# Editing a nanobody against a Planctomycetaceae protein

The target was the gamma-butyrobetaine hydroxylase-like N-terminal domain-containing protein from a Planctomycetaceae bacterium.

Target sequence: MPTVEPTQLTRLDDGALRIAWSNGEVRKYTVQELRSRCPCATCRQEAVASDAEMFPVLSVGGQEKLQIVRMTPMGNYAYAIEFSDGHNTGIYSLTLLVSLGEPDQ

Starting nanobody, numbered sequentially rather than by an antibody scheme: QVQLVESGGGLVQAGGSLRLSCAASGSISGILSMGWYRQAPGKQRELVATIDFLDGTEYADSVKGRFTISRDNAKNTVYLQMNSLKPEDTAVYYCRHALLRGLGSAAYWGQGTQVTVSS

Co-folded model of the target and the binder:
């Protein structure tokens, strides 16, 4: 199977990620989607145990808009994405990224 | 769609310096990360340096301390300052979005800019 690879990575004015893929597809990813779909072990455990026990409903959402602050290549198969909330443990495979987001064309 | 064109290569003696420029056809402020790559004859293309939209930088071990990547958003240009050049730095240098390491072939990257370091 041909491997689909990114050809351009752009942050849009609203902060969303835009990826142009080698198969001609262009997709847009909201930061909220990427953050909520983080594949790291901690985020997967929190999703399973997402009983809002103590403190998660206090509104901290008024301080800063969630943003991608860094996107680092991991070999030839993934990106590590760091968010403005300090979360940086997610490794987003190319397979995952092509399954997320919406067509932007 | 932003197009990128490299310049500034040439012939230099070992120990010398060159500054490469990567001129963009439009704004680079939205590009998450820019990178310089190089390919020596008969070798695989390698990532040399990256700069992200927050001016975070990374370098290959072989160039740390000698090369500096920078950018000027007002001029839509990314630079690679190369000091203390060695014959091993001889390669064609390419500027692109900083993508996954080792992807694609040299044929899809355009002509690049040749750097030749003589001993």
């Amino acid at each position: 199977m041909p491997t689909v690879e990114p050809t351009q990575l752009t942050r849009l004015d609203d902060g969303a990620l835009r990826i142009a893929w080698s198969n001609g597809e262009v997709r847009k990813y909201t930061v909220q989607e990427l953050r909520s779909r983080c594949p790291c072990a901690t985020c997967r455990q929190e999703a399973v145990a997402s009983d809002a026990e103590m403190f998660p409903v206090l509104s901290v959402g008024g301080q800063e808009k969630l943003q991608i602050v860094r996107m680092t290549p991991m070999g030839n198969y993934a990106y590590a994405i760091e968010f403005s909330d300090g979360h940086n443990t997610g490794i987003y495979s190319l397979t995952l990224l092509v399954s997320l987001g919406e067509p932007d064309q | 769609q932003v197009q990128l064109v490299e310049s500034g290569g040439g012939l230099v003696q070992a120990g010398g310096s060159l500054r490469l420029s990567c001129a963009a056809s439009g704004s680079i402020s939205g590009i998450l990360s820019m990178g310089w790559y190089r390919q020596a004859p008969g070798k695989q293309r390698e990532l040399v340096a990256t700069i992200d939209f927050l001016d975070g930088t990374e370098y290959a071990d072989s160039v740390k301390g000698r090369f500096t990547i920078s950018r000027d958003n007002a001029k839509n240009t990314v630079y690679l300052q190369m000091n203390s050049l060695k014959p091993e730095d001889t390669a064609v240098y390419y500027c692109r979005h900083a993508l996954l390491r080792g992807l694609g072939s040299a044929a899809y990257w355009g002509q690049g800019t040749q750097v030749t370091v003589s001993s």

All structures and binding outcomes described here were computed, and none was measured.

## E58H

E58, in the nanobody's CDR2, only grazed target R70. Predicted binding after E58H was on par with that of the starting design, which remained the reference, the best design so far. H58 made no lasting contact, suggesting that this position contributed little.

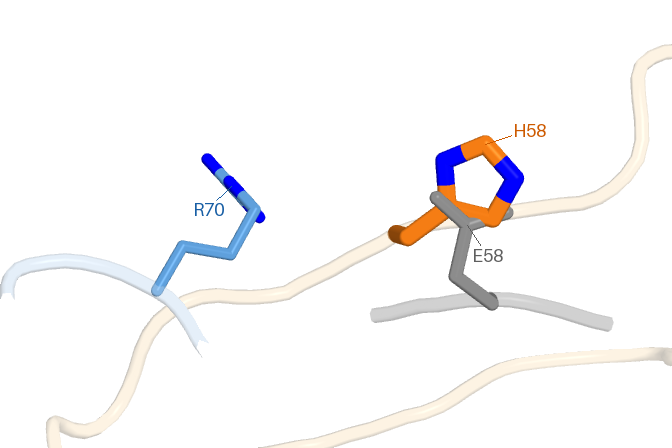
E58H is shown beside target R70, with the old side chain gray, the new one orange and target residues blue. The close-ups each come from a single predicted structure, whose polar contacts are dashed; the description keeps to bonds found in a majority of the models.

## G30E and R96I

G30 in CDR1 lightly touched target T10, while R96 in CDR3 had no consistent partner on the target. The pair amounted to a predicted setback and was dropped. The mutant could not be placed reliably on the target, and the effects of the two edits could not be separated.

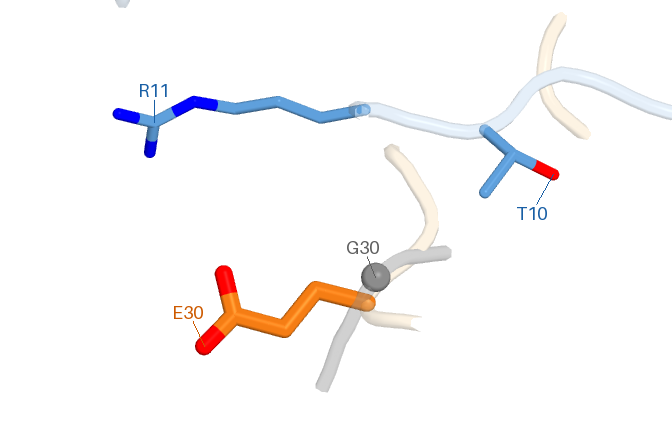
G30E is overlaid on the earlier pose, near target T10 and R11.

## L100D

L100 in CDR3 nestled against target P6, N76, Y79 and L94. L100D was likely a step backward for modelled binding, so leucine stayed. No dependable pose emerged, plausibly because burying a charged aspartate in this largely nonpolar patch was costly.

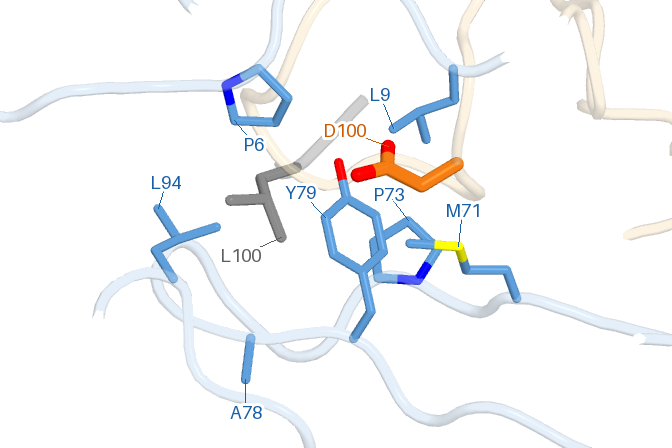
L100D is overlaid on the earlier pose, among target residues including P6, P73, Y79 and L94.

## I28R

I28 in CDR1 had no stable contact with the target. The prediction flagged I28R as a large affinity gain, and the mutant became the reference.

R28 made no stable contact either, but the pose shifted. Binder S29 and L99 now lay against target Q8, while binder L103 left target N76. The benefit may have come from this repositioning, although the contacts did not reveal how arginine brought it about.

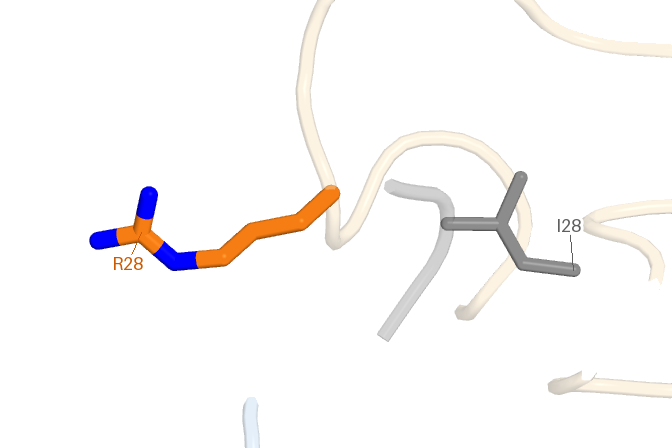
I28R is shown with the old binder overlaid on the new pose and no target residue near enough to draw.

## R101N

R101 in CDR3 rested against target G75, and their backbones shared a hydrogen bond. The R101N mutant's affinity was estimated to be far lower than that of the reference, so arginine was retained. The mutant's placement was uncertain. Asparagine can form the same backbone bond, so that bond alone did not explain the loss.

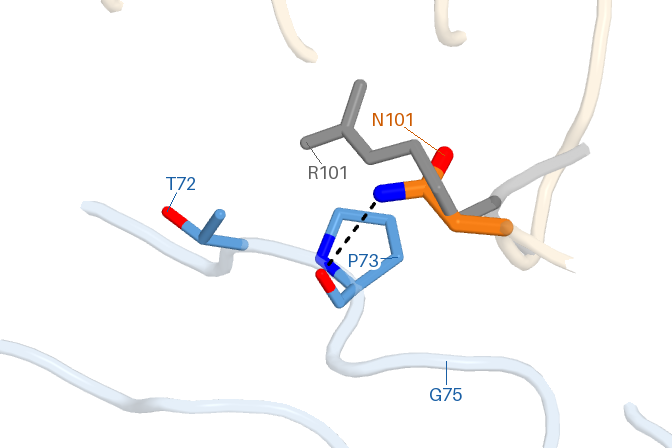
R101N is shown with target T72, P73 and G75.

## L32M and F53I

L32 in CDR1 touched target T10, and F53 in CDR2 lay across target L9, T10, R11, L17 and M71. With both edits made, the mutant was predicted to outperform the reference, and it took that role.

M32 still met target T10. I53 covered only target L9, T10 and R11, but added a backbone hydrogen bond to R11. Binder R28 gained a salt bridge with target D104 and settled against target R18 despite their like charges. Meanwhile, binder S29 lost its contacts with target Q8, and binder E58 its salt bridge with target R70. The new interactions may have outweighed those losses, but neither edit could be credited alone.

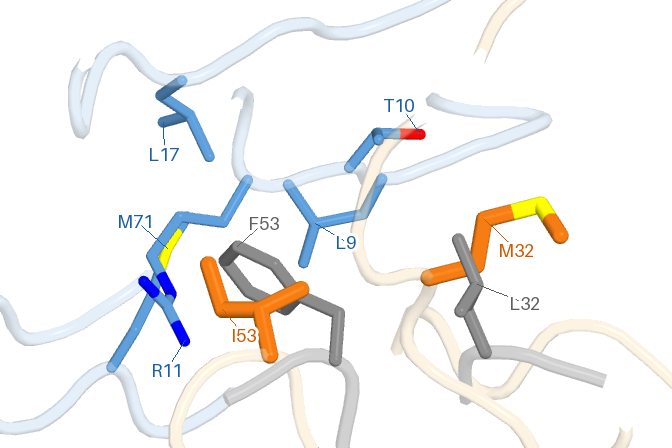
F53I and L32M are shown with target L9, T10, R11, L17 and M71.

## S29G

S29 in CDR1 now only brushed target T10, L12 and D13. Computed binding after S29G was better than that of the reference, and the edit was carried forward. The G29 backbone formed a hydrogen bond to target R18, perhaps because glycine allowed a loop conformation less accessible to serine.

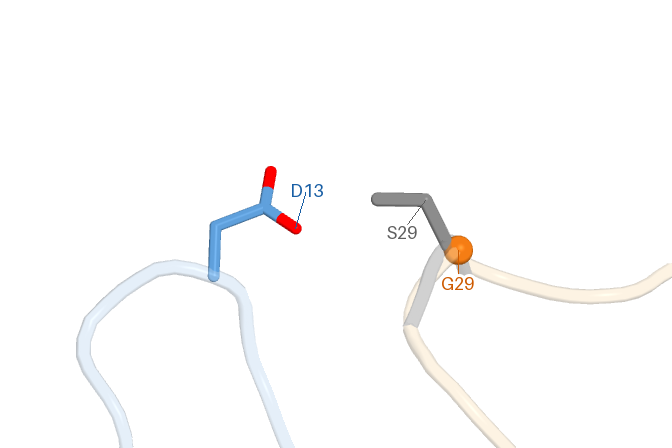
S29G is shown near target D13.

## G29E, L99S and L100Y

Binder G29 held that bond to target R18. In CDR3, L99 lay along target P6 through L9 and made a backbone hydrogen bond to Y79, while L100 met target P6, N76, Y79 and L94. Together the edits were a large predicted setback, and none was kept.

No reliable complex was obtained. Reduced loop flexibility, lost nonpolar packing at position 99 or a poorly accommodated tyrosine could each have contributed.

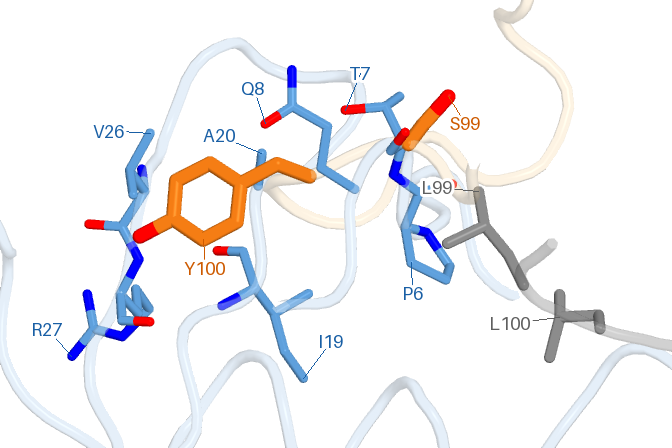
L100Y and L99S are overlaid on the earlier pose, with target residues including P6, T7 and Q8.

## I31H

I31 in CDR1 was joined to target R11 by a hydrogen bond between their backbones. I31H was likely a wash for predicted binding, and the reference stood. H31 kept that bond and added packing and another hydrogen bond to R11, while binder I53 reached target M71. The cost of removing water from the polar groups may have offset these additions.

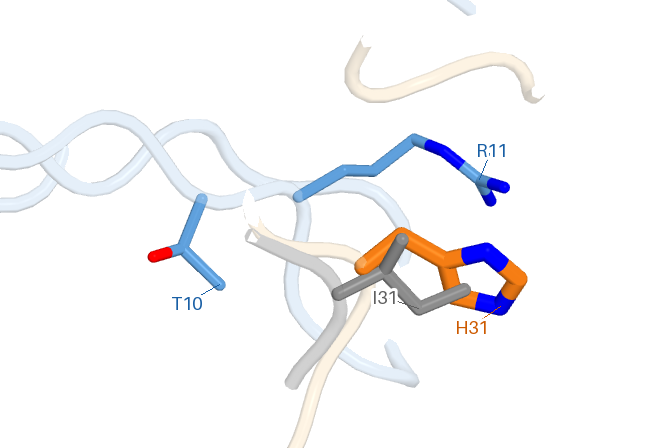
I31H is shown with target T10 and R11.

## G30S and S105N

Binder G30 skimmed target T10 and R11, and S105 in CDR3 formed a hydrogen bond to target E5. The calculation flagged a large affinity loss for the pair, which was set aside. The mutant had no well-defined pose. Both mutants that replaced G30 fared worse, hinting at a need for glycine, but each carried a second edit.

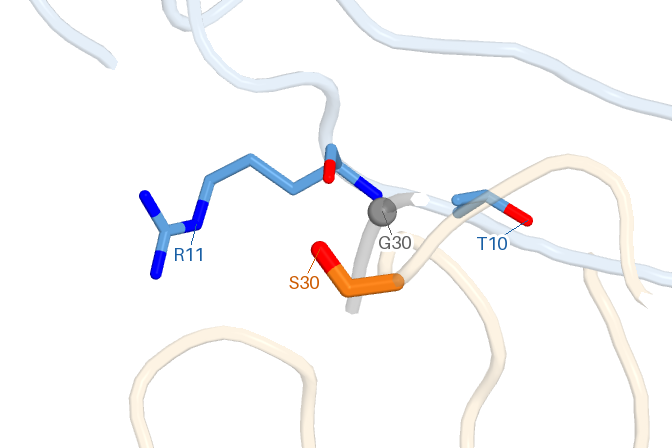
G30S is overlaid on the earlier pose, beside target T10 and R11.

## L100F

Binder L100 occupied the patch formed by target P6, N76, Y79 and L94. Affinity with L100F was estimated to be far below that of the reference, and the edit was not adopted. The pose was too uncertain to supply new contacts. The rigid ring may have been hard to accommodate in this version of the binder.

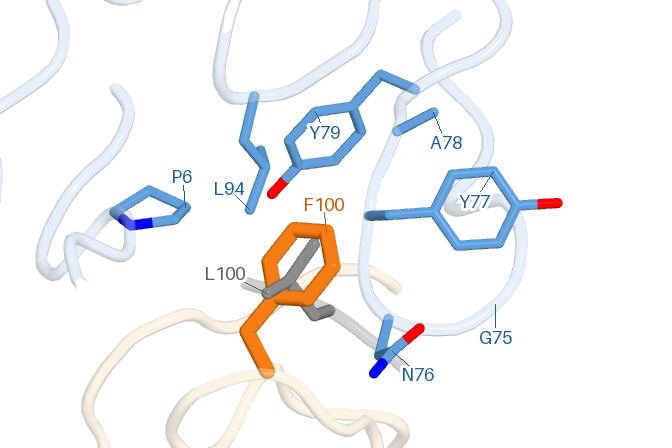
L100F is shown among target residues including P6, N76, Y79 and L94.

## I31H, L54V and L100F

Binder I31 shared a backbone hydrogen bond with target R11, and L54 in CDR2 leaned on target R11, I68, V69 and R70. Binder L100 sat in its patch beside target Y79. With all three edits in place, the mutant was expected to outperform the reference, and it replaced that design.

H31 again added packing and a hydrogen bond to target R11. The shorter V54 touched only target I68 and V69, while F100 kept leucine's partners and added target P73. Binder I53 gained target M71. Binder M32 and S33 lost their packing on target T10 and L9, respectively, and binder R101 lost its backbone bond to target G75.

Alone, I31H had been neutral and L100F strongly unfavorable, so the separate results would not have suggested this combination. Perhaps the edits at 31 and 54 let the binder settle in a way that suited the ring, although L54V was never tested alone.

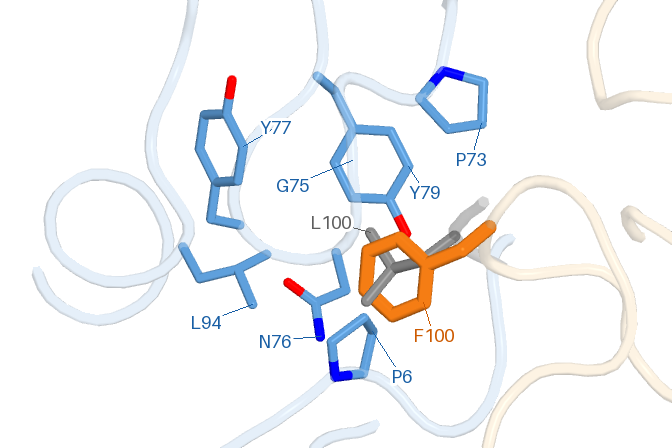
L100F is shown with target residues including P6, P73, N76, Y79 and L94.

## V54F and F100L

Binder V54 contacted target I68 and V69, while binder F100 covered target P6, P73, N76, Y79 and L94. Modelled binding after V54F and F100L was worse than that of the reference, which was retained.

L100 kept the same partners, and F54 additionally reached target R11 and R70. Binder M32, S33 and H97 gained packing, but binder H31 lost its extra hydrogen bond to target R11. Bulk at position 54 may have disturbed that bond, or leucine may have filled its patch less fully.

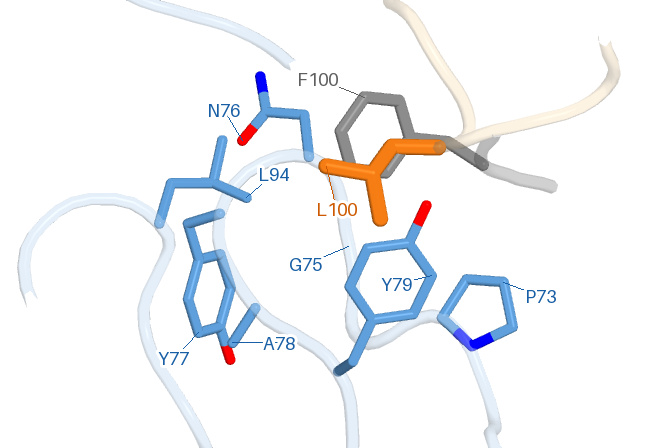
F100L is shown with target residues including P73, N76, Y79 and L94.

## S33F

The backbone of S33 in CDR1 was hydrogen-bonded to that of target L9. S33F came out as a large predicted setback and was discarded. No trustworthy pose was found. A bulky ring probably could not fit where the two backbones approached so closely.

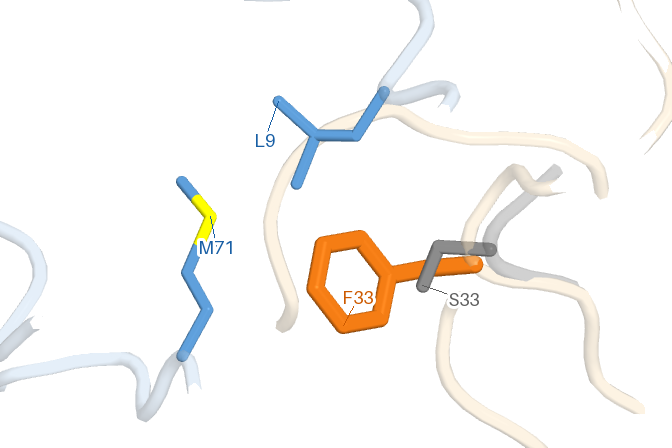
S33F is overlaid on the earlier pose, next to target L9 and M71.

## L99Y and R101L

Binder L99 ran along target P6 through L9, with a backbone bond to Y79, while binder R101 grazed target T72 and P73. The two edits were likely a setback for predicted binding, and neither was kept.

Y99 preserved the backbone bond but packed against only target P6 and T7, and L101 just reached target P73. Binder V2 lost target Q8, although binder M32, S33 and F100 gained packing. Tyrosine may have followed the target strand less well than leucine, but its effect was not isolated.

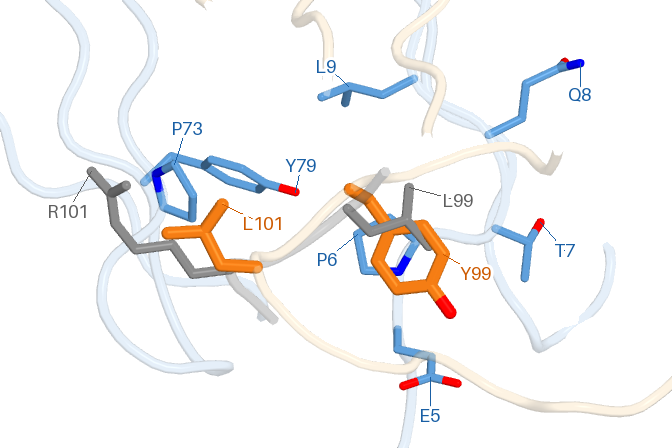
L99Y and R101L are shown with target E5 through L9, P73 and Y79.

## L99V and S105Y

Binder L99 had the same contacts with target P6 through L9 and Y79, and binder S105 lightly touched target E5. The prediction pointed to a large affinity loss for this pair, leaving the reference unchanged. The mutant's position on the target was unresolved. Valine may have been too short, tyrosine too bulky, or both.

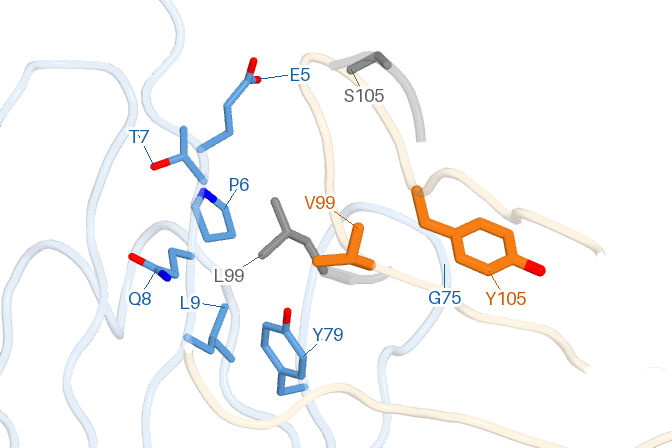
L99V and S105Y are shown with target E5 through L9, G75 and Y79.

## The combined edits and what the target favored

The best design carried I28R, S29G, I31H, L32M, F53I, L54V and L100F. Its interface was modelled with confidence, and its predicted binding was far better than that of the starting nanobody.

Final sequence: QVQLVESGGGLVQAGGSLRLSCAASGSRGGHMSMGWYRQAPGKQRELVATIDIVDGTEYADSVKGRFTISRDNAKNTVYLQMNSLKPEDTAVYYCRHALFRGLGSAAYWGQGTQVTVSS

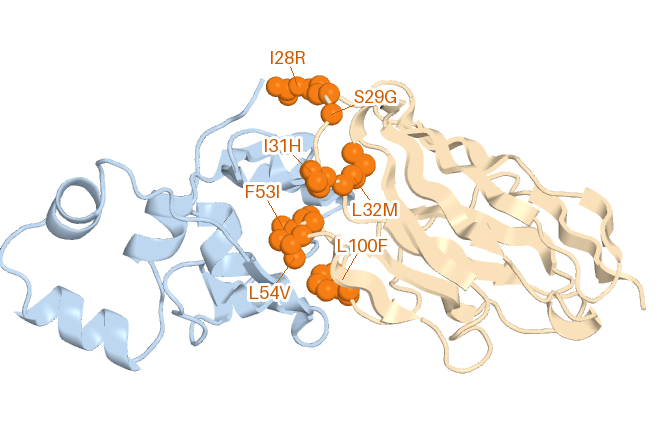
The final complex is shown with the target pale blue, the binder pale orange and side chains that differ from the start as orange spheres.

The predictions favored a binder that lay closely along the target strand from T7 to R11. Binder H31 and S33 paired with the backbone of target R11 and L9, supported by aliphatic side chains at binder positions 53 and 99. Nearby, arginine was favored at binder position 28, where it eventually reached target D104, and glycine at 29.

The patch around target P6, P73, Y79 and L94 favored a hydrophobic residue at binder position 100. Leucine occupied it in several designs, whereas phenylalanine was favored only alongside H31 and the compact V54, which met target I68 and V69.

In the binder, the predictions argued against aspartate at 100, a bulky ring at 33 and asparagine at 101. Replacing G30, L99 or S105 also appeared unfavorable, although that evidence came only from combined edits. Added contacts did not reliably improve predicted binding, and an edit's value could depend on the edits that accompanied it.